# Substitutions in an antibody Fv modelled against a phage tail assembly chaperone

Target, a tail assembly chaperone from Caudoviricetes (possibly a single domain): MKITKVSALSGKTNEMDLDITEDRLLAWQNAADDDPNRFVQHAFPDLTDDEREFLITGVTQEEWDATFPPEEEDMDEADWVGR

Starting Fv: VH: QVQLVQSGAEVKKPGSSVKVSCKASGYPFTIEWFHWVRQAPGQGLEWIGYIFLYNGEIEYNQKFKDKATITADESTNTAYMELSSLRSEDTAVYYCARSMFGKFYWGQGTLVTVSS VL: DIQMTQSPSTLSASVGDRVTITCSASSSVDSVHWYQQKPGKAPKLLIYTTSKLMSGVPARFSGSGSGTEFTLTISSLQPDDFATYYCHQYNNGPMTFGQGTKVEVK

This is the structural model for those sequences.
């Protein structure tokens, strides 16, 4: 089904076509506070990380990578033992 | 740069508590997933839980539900984990990690030593 | 909870060797992550979502698998590759890690 959300990162309206039914979406949205399936990763283990993130925040991988380019990351943490 | 900087090593007595901090920078704090993972000396990795500030979601590993309390302070971009009723088997390095789109980035770790 | 079992637990190897590490899940998982950890350091994510390399990870590292069986391969072991490796799943129930595979100098 098509899902439309305003991105928490950019404020743009993003749209994604997700391979889920409306019944599954509503079940997750209406899950009780003590239901383990209230967590998106438990309700939709079949979706990708990109798709689950979109369901909550409206942020897409493309938008994220444009904002934070995947260049060589600084993996050289200072001596953590001495901190 | 994307960084997670944790608080310094702690030496604690059994029965006390400790609060470990994890200060995040580089990415928006409220839309990433912040995890806590521990590693006892010479052992593997155990997931403790996460916090996701965007919707206020916190999930605990059932093993740690009565041991750990995960919180965060958006104003300082800092995640916290408090461990209660410390025992010697809680001696471990405690890591925070941030995740987004399946990618995980780890803090340097905080050694908590529980000894008499 | 899904248990992740790595094989072997310890592997003695020489520079230039092809190294293969296996991760078996107790039930089907969608994907696994692979980490490298050196003594006194945090785990470093090498491969996410079974086969995708993190930025800056050398091309000699590769991952594959599906269902319950996953592998990490180092095509030609380098001195920097002596470390402990962990597999990790996080999409199917509580996050769980393999017990680790130590790759050490032969």
């Amino acid at each position: 089904m098509k899902i439309t959300k305003v991105s928490a990162l950019s404020g743009k309206t993003n749209e994604m076509d997700l391979d889920i039914t409306e019944d599954r979406l509503l079940a997750w949205q209406n899950a009780a506070d003590d239901d383990p399936n209230r967590f998106v990763q438990h309700a939709f283990p079949d979706l990708t990380d990109d798709e689950r993130e979109f369901l909550i925040t409206g942020v897409t991988q493309e938008e994220w990578d444009a904002t934070f380019p995947p260049e060589e990351e600084d993996m050289d943490e200072a001596d953590w033992v001495g901190r | 740069q994307v960084q997670l900087v944790q608080s310094g090593a702690e030496v604690k007595k059994p029965g006390s508590s400790v609060k470990v901090s994890c200060k995040a920078s580089g990415y928006p704090f409220t839309i990433e997933w912040f995890h806590w993972v521990r590693q006892a000396p010479g052992q593997g990795l155990e997931w403790i839980g996460y916090i996701f500030l965007y919707n206020g979601e916190i999930e605990y590993n059932q093993k740690f539900k009565d041991k750990a309390t995960i919180t965060a302070d958006e104003s300082t971009n800092t995640a916290y984990m408090e461990l209660s009723s410390l025992r010697s088997e809680d001696t471990a390095v405690y890591y925070c990690a941030r995740s987004m789109f399946g990618k995980f980035y780890w803090g340097q770790g905080t050694l908590v030593t529980v000894s008499s | 909870d899904i248990q992740m079992t790595q094989s072997p637990s310890t592997l003695s190897a020489s520079v230039g060797d092809r190294v293969t590490i296996t991760c078996s899940a107790s039930s089907s998982v969608d994907s696994v992550h692979w980490y490298q950890q050196k003594p006194g350091k945090a785990p470093k994510l090498l491969i996410y979502t079974t086969s995708k390399l993190m930025s800056g990870v050398p091309a000699r590292f590769s991952g594959s698998g599906s269902g319950t069986e996953f592998t990490l391969t180092i095509s030609s072991l380098q001195p920097d590759d002596f470390a402990t490796y962990y597999c990790h799943q996080y999409n199917n129930g509580p996050m769980t890690f393999g017990q680790g595979t130590k790759v050490e100098v032969k």

The site was largely helical, combining nonpolar residues such as Ile56 and Trp64 with a polar stretch between Arg38 and Glu53. The heavy chain (HC) made most of the starting contacts, while the light chain (LC) reached target Asp49 and Arg52. Antibody residues carry these chain labels, and numbering is sequential along each chain.

All structures and changes in binding described here were predicted, and none was measured. Each variant was built on, and compared with, the current lead, initially the starting Fv.

## Variant 1: HC Tyr27 to Phe, HC Glu32 to Trp

Both original residues packed against target Trp64, and HC Tyr27 also touched Phe68. The calculation strongly disfavored the pair, and no reliable binding mode emerged. The bulky indole may have crowded Trp64, although the lost hydroxyl could also have mattered.

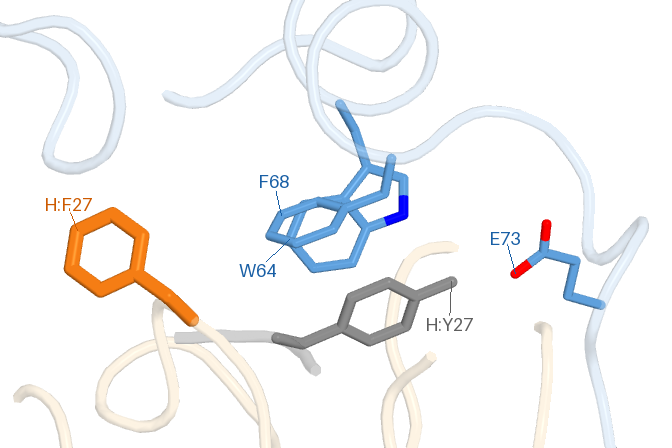
HC Tyr27 to Phe near target Trp64, Phe68 and Glu73, with the old side chain gray, the new one orange and target residues blue. In every panel, a dashed line is a polar contact in that particular model; a bond that most other predictions lack is treated as absent in the text.

## Variant 2: HC Tyr27 to Phe, HC Pro28 to Gly

These neighbors in CDR-H1 both rested on target Trp64 and Phe68. The modelled interaction became much weaker, and the complex could not be placed with confidence. Glycine removes proline's ring and backbone restraint, which may have loosened the loop, but HC Phe27 was also common to both variants so far.

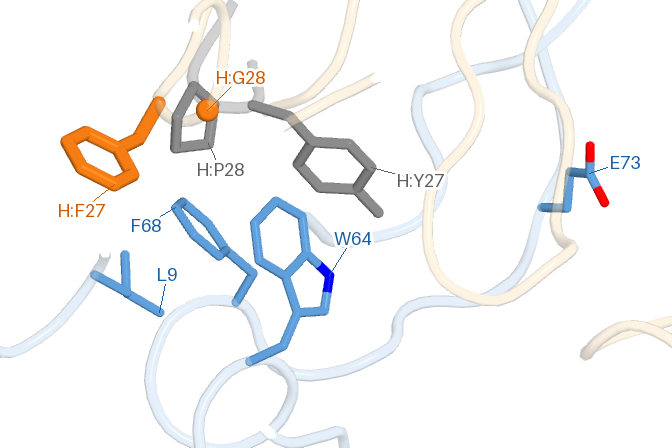
HC Tyr27 to Phe and HC Pro28 to Gly beside target Leu9, Trp64, Phe68 and Glu73.

## Variant 3: HC Glu32 to Leu, HC Met100 to Ala

Both original side chains contacted target Trp64, with HC Met100 also reaching Glu53. Predicted binding was essentially unchanged, and the lead was kept. Both replacements still touched Trp64. Target Glu53 lost its hydrogen bond to HC Trp33 but gained one to the HC Phe101 backbone. Neither the acid nor the long methionine appeared essential.

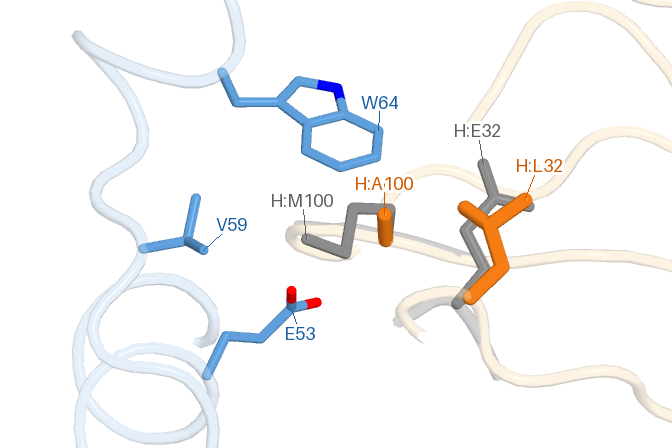
HC Met100 to Ala and HC Glu32 to Leu with target Glu53, Val59 and Trp64.

## Variant 4: HC Gly102 to Glu, LC Asn92 to Asp

HC Gly102 had grazed target Asp49, and LC Asn92 had grazed Pro45. The calculation showed no real preference, so neither substitution was retained. In a shifted pose, HC Glu102 formed a salt bridge with target Arg52 but lay close to Asp49, so attraction and repulsion may have cancelled. LC Asp92 remained peripheral.

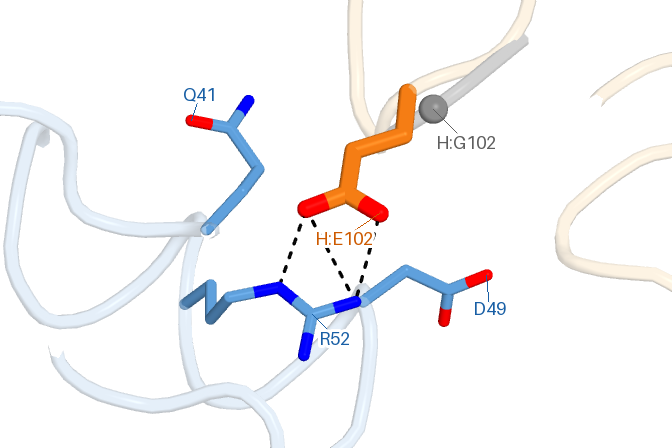
HC Gly102 to Glu near target Gln41, Asp49 and Arg52, with the earlier binder superposed on the new pose.

## Variant 5: HC Pro28 to Lys, HC Tyr50 to Phe

HC Pro28 lay against target Trp64 and Phe68, while HC Tyr50 hydrogen-bonded to Gln41. This combination was heavily disfavored in the calculation and gave no dependable pose. Lysine probably suited the aromatic patch less well than a compact ring, and phenylalanine lacked the hydrogen-bonding hydroxyl.

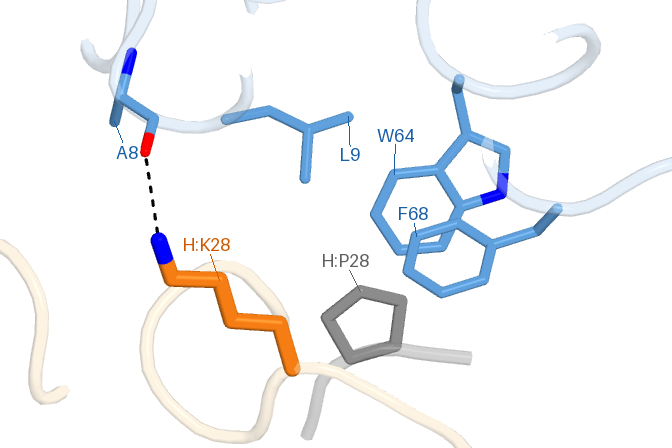
HC Pro28 to Lys beside target Ala8, Leu9, Trp64 and Phe68.

## Variant 6: HC Tyr54 to Leu, HC Met100 to Ile, HC Phe101 to His, LC Asn91 to His

HC Tyr54 covered target Ala8, Ile56 and Thr57, HC Met100 touched Glu53 and Trp64, and LC Asn91 hydrogen-bonded to Arg52. HC Phe101 packed among target Asp50, Glu53, Val59, Thr60, Gln61 and Trp64. Modelled binding weakened sharply, with no credible placement. A smaller, more polar ring at the extensively packed HC position 101 was a plausible cause, though any of the four changes could have contributed.

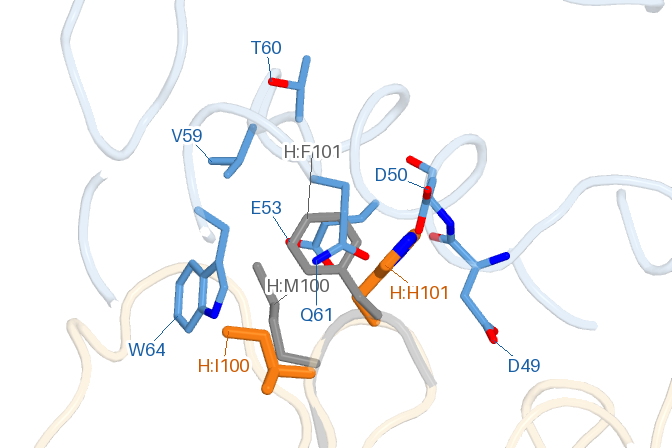
HC Phe101 to His and HC Met100 to Ile, superposed on the earlier pose near target Asp50, Glu53, Val59, Gln61 and Trp64.

## Variant 7: HC Ile31 to Leu, HC Lys103 to Arg, LC Asn91 to Ser, LC Asn92 to Thr

HC Ile31 packed on target Leu9 and Trp64, and HC Lys103 had no persistent partner. LC Asn91 bonded to target Arg52, while LC Asn92 brushed Pro45. The modelled interaction grew stronger, and all four substitutions entered the lead.

The pose shifted, with HC Leu31 additionally reaching target Ala8, and HC Arg103 packing on Gln61 and forming a salt bridge with Asp65. Arginine's broad guanidinium group suits a carboxylate partner. Since the new LC residues made little contact, the HC changes were the likelier source of the gain, although neither was tested alone.

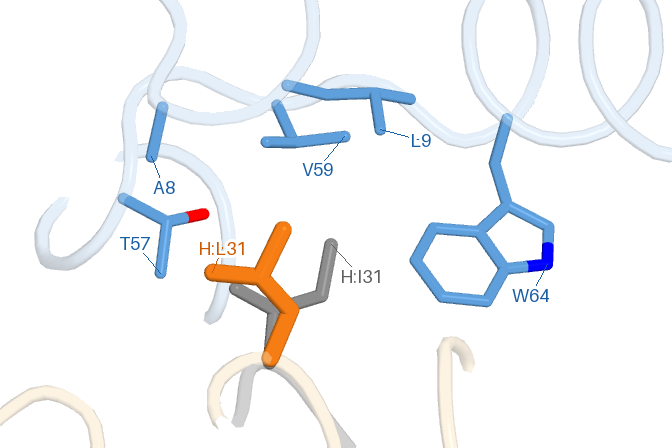
HC Ile31 to Leu among target Ala8, Leu9, Thr57, Val59 and Trp64.

## Variant 8: HC Asn55 to Asp, LC Tyr90 to Asp

HC Asn55 only skimmed target Ile56, whereas LC Tyr90 packed on and hydrogen-bonded to Asp49. The calculation favored this pair, which was carried forward.

HC Asp55 packed on target Ile56, LC Asp90 made a backbone hydrogen bond to Arg52, and HC Glu57 gained a salt bridge with Arg38. These gains apparently outweighed the like charge near target Asp49 and the loss of hydrogen bonds from HC Tyr50 and HC Glu59 to Gln41. A shorter side chain may have let CDR-L3 settle closer.

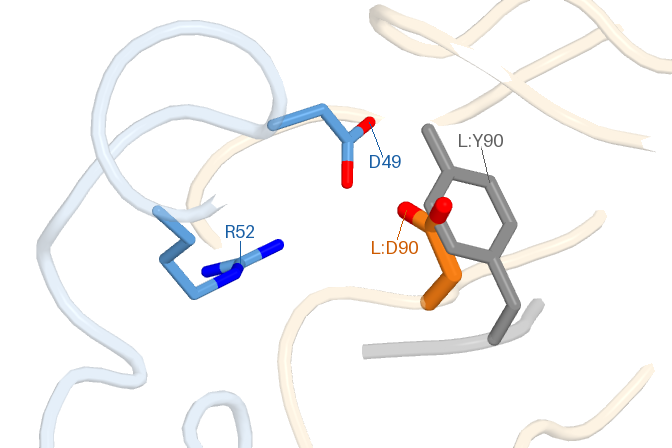
LC Tyr90 to Asp near target Asp49 and Arg52.

## Variant 9: HC Pro28 to Gln, HC Phe101 to Val

HC Pro28 sat on target Trp64 and Phe68. HC Phe101 packed along the surface from Asp50 to Trp64, its backbone bonded to Glu53. The predicted interaction was far weaker, and the docking became uncertain. Both substitutions removed rings from around Trp64, and valine was probably too small to replace phenylalanine.

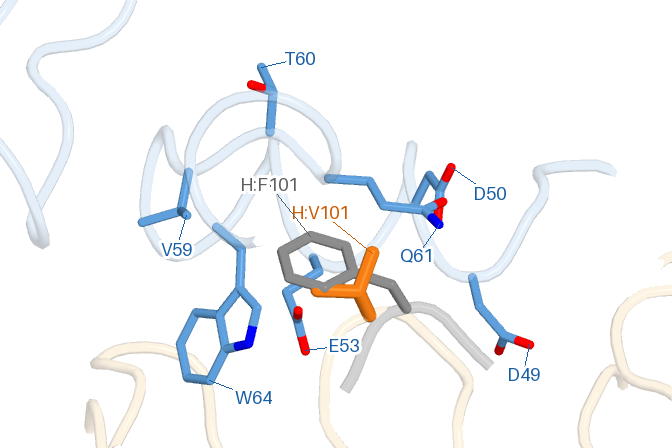
HC Phe101 to Val, superposed on the earlier pose near target Asp50, Glu53, Val59, Gln61 and Trp64.

## Variant 10: LC Asp90 to Gln, LC Thr92 to Ile

LC Asp90 lay near target Asp49 and bonded through its backbone to Arg52, while LC Thr92 lightly touched Gln41, His42 and Pro45. The calculation disfavored the variant by a wide margin.

LC Gln90 hydrogen-bonded to target Asp49, but the Arg52 bond disappeared and LC Ile92 found no stable partner. LC Asp30 also lost target Thr48, and LC Tyr48 lost Gln61. Relieving a repulsion apparently did not compensate for this wider loosening.

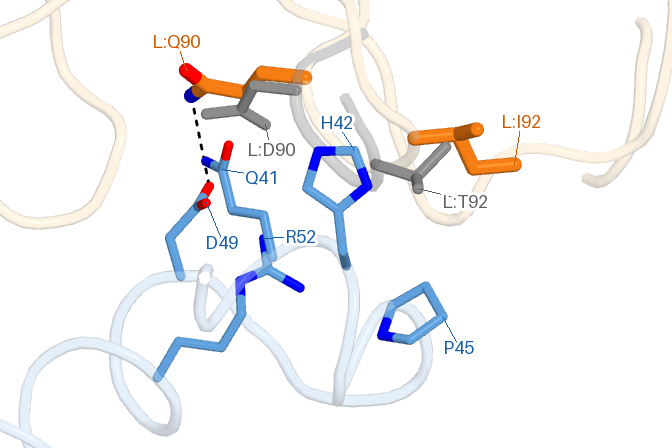
LC Asp90 to Gln and LC Thr92 to Ile with target Gln41, His42, Pro45, Asp49 and Arg52.

## Variant 11: HC Tyr27 to Glu, LC Ser91 to Gly

HC Tyr27 packed on target Trp64 and Phe68, and the LC Ser91 backbone bonded to Arg52. Computed binding fell steeply. The replacements kept those contacts, although others were lost, including HC Trp33 on target Val40. The contacts explained the size of the drop poorly, but a carboxylate against aromatic rings or a more flexible CDR-L3 may have been costly.

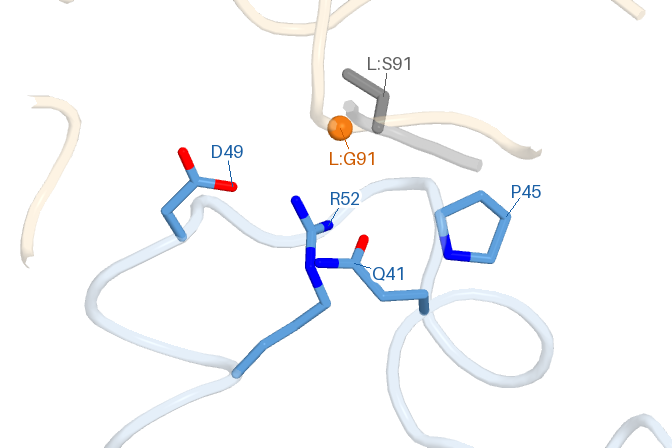
LC Ser91 to Gly near target Gln41, Pro45, Asp49 and Arg52.

## Variant 12: HC Pro28 to Asp, HC Glu59 to Gln

HC Pro28 contacted target Trp64 and Phe68, while HC Glu59 packed on Phe39 and hydrogen-bonded to His42. The modelled interaction weakened greatly, leaving no trustworthy structure. Glutamine can still hydrogen-bond, so replacing proline with a charged residue seemed the more disruptive change.

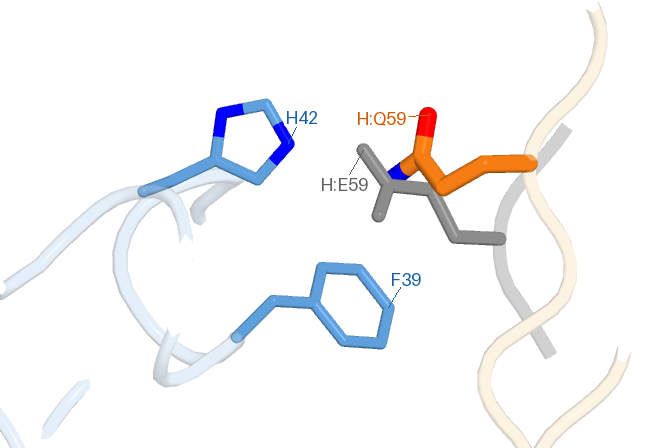
HC Glu59 to Gln beside target Phe39 and His42.

## Variant 13: HC Tyr54 to Trp, LC Ser91 to Tyr

HC Tyr54 lay across target Ala8, Ile56 and Thr57, and LC Ser91 held its backbone bond to Arg52. These enlargements were strongly disfavored by the calculation. The pose moved, HC Trp54 and HC Asp55 both lost target Ile56, and LC Tyr91 gave up Arg52 for Pro45. The added bulk probably displaced the antibody.

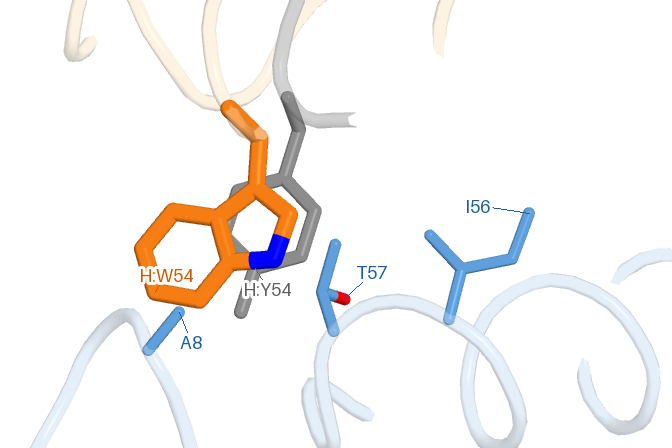
HC Tyr54 to Trp with target Ala8, Ile56 and Thr57.

## Variant 14: HC Pro28 to Ala, HC Phe52 to Leu

HC Pro28 packed on target Trp64 and Phe68, and HC Phe52 on Ile56 and Thr57. Predicted binding was much weaker, without a well-defined pose. Every variant lacking HC Pro28 had behaved this way, suggesting a need for its ring or rigidity, although each carried a second substitution.

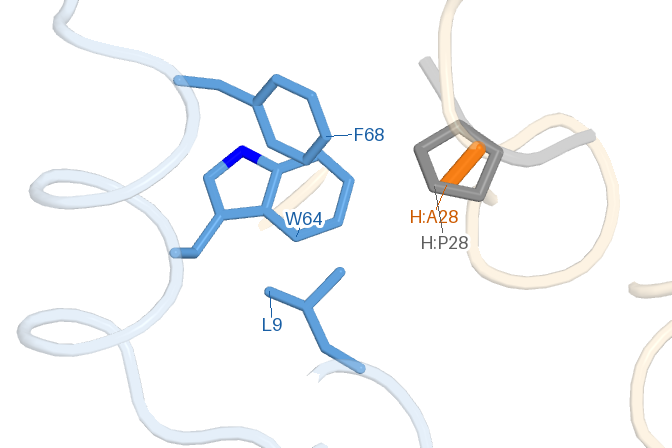
HC Pro28 to Ala near target Leu9, Trp64 and Phe68.

## Variant 15: HC Phe52 to Leu, LC Met95 to Glu

HC Phe52 contacted target Ile56 and Thr57, whereas LC Met95 scarcely reached Gln41. Here the modelled interaction strengthened, and the variant became the current lead.

HC Leu52 kept target Ile56, and HC Leu31 picked up Thr57. LC Glu95 packed on and hydrogen-bonded to target Gln41, whose amide plausibly suited a carboxylate better than a thioether. The acceptance of HC Leu52 here also pointed to HC Ala28 as the liability in variant 14.

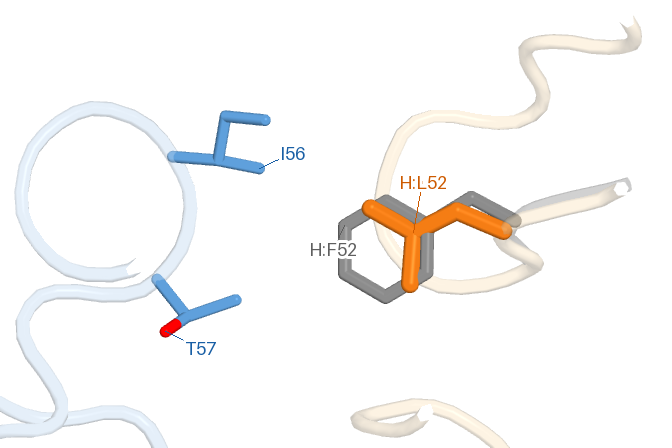
HC Phe52 to Leu beside target Ile56 and Thr57.

## Variant 16: HC Ile58 to Thr, LC Thr92 to Asn

Both positions were marginal, HC Ile58 brushing target Phe39 and LC Thr92 skirting Gln41, His42, Pro45 and Arg52. The calculation weighed heavily against the pair and produced no convincing complex. Such light contacts did not explain this result, particularly as LC Asn92 had been present in the starting Fv.

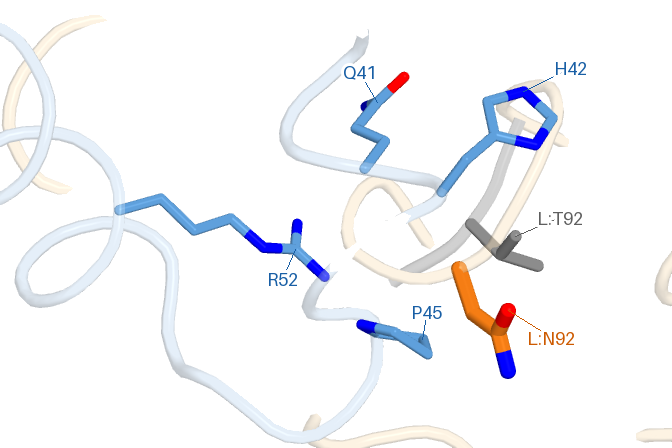
LC Thr92 to Asn, superposed on the earlier pose near target Gln41, His42, Pro45 and Arg52.

## Variant 17: HC Glu59 to Tyr, LC Asp90 to Leu

HC Glu59 engaged target Phe39 and His42. LC Asp90, still near Asp49, made backbone hydrogen bonds to Gln41 and Arg52. The modelled interaction became far weaker.

HC Tyr59 preserved its predecessor's contacts and added target Gln41, but LC Leu90 lost both backbone bonds, and HC Glu57 stopped packing on Arg38. Together with variant 10, this suggested that aspartate supported a useful CDR-L3 conformation despite its charge.

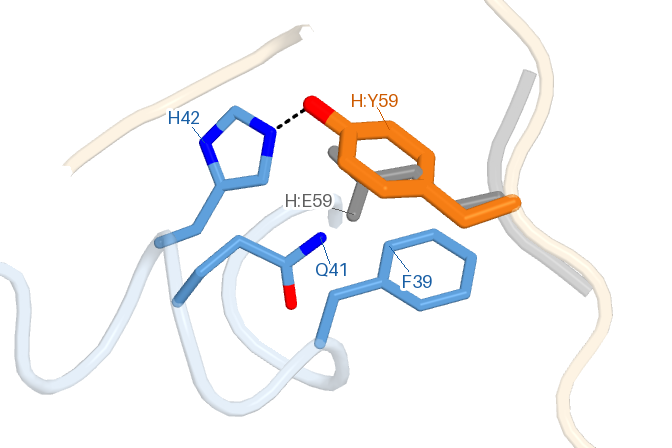
HC Glu59 to Tyr with target Phe39, Gln41 and His42.

## The final design

Variant 15 was the best design overall, with a confidently modelled interface and far stronger predicted binding than the starting Fv. It carried HC Leu31, Leu52, Asp55 and Arg103, together with LC Asp90, Ser91, Thr92 and Glu95.

Final Fv: VH: QVQLVQSGAEVKKPGSSVKVSCKASGYPFTLEWFHWVRQAPGQGLEWIGYILLYDGEIEYNQKFKDKATITADESTNTAYMELSSLRSEDTAVYYCARSMFGRFYWGQGTLVTVSS VL: DIQMTQSPSTLSASVGDRVTITCSASSSVDSVHWYQQKPGKAPKLLIYTTSKLMSGVPARFSGSGSGTEFTLTISSLQPDDFATYYCHQDSTGPETFGQGTKVEVK

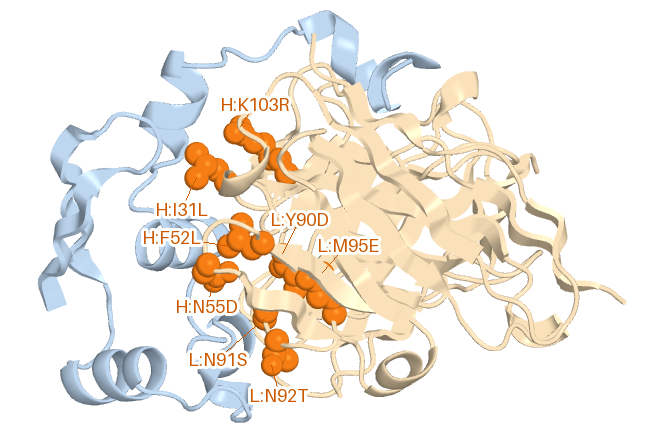
The final complex, with the target pale blue, the binder pale orange and side chains that differ from the start shown as orange spheres.

## What the predictions favored at this site

The predictions favored close-fitting rings around target Trp64 and Phe68, supplied by HC Tyr27, Pro28 and Phe101. They also favored nonpolar packing across target Ala8, Leu9, Val40, Ile56 and Thr57 by HC Leu31, Trp33, Leu52 and Tyr54. HC positions 32 and 100 appeared more permissive, accepting leucine and alanine together.

Around this core, the preferred designs matched HC Arg103 with target Asp65, HC Glu57 with Arg38, HC Glu59 with His42 and LC Glu95 with Gln41. Short polar residues at LC positions 90 and 91 accompanied backbone hydrogen bonds to target Arg52.

The calculations argued against replacing HC Tyr27, Pro28 or Phe101, enlarging HC Tyr54 and LC Ser91, or exchanging LC Asp90 for a longer neutral residue merely to relieve its repulsion with target Asp49. Because substitutions were always made in combination, these preferences for individual positions remained inferences.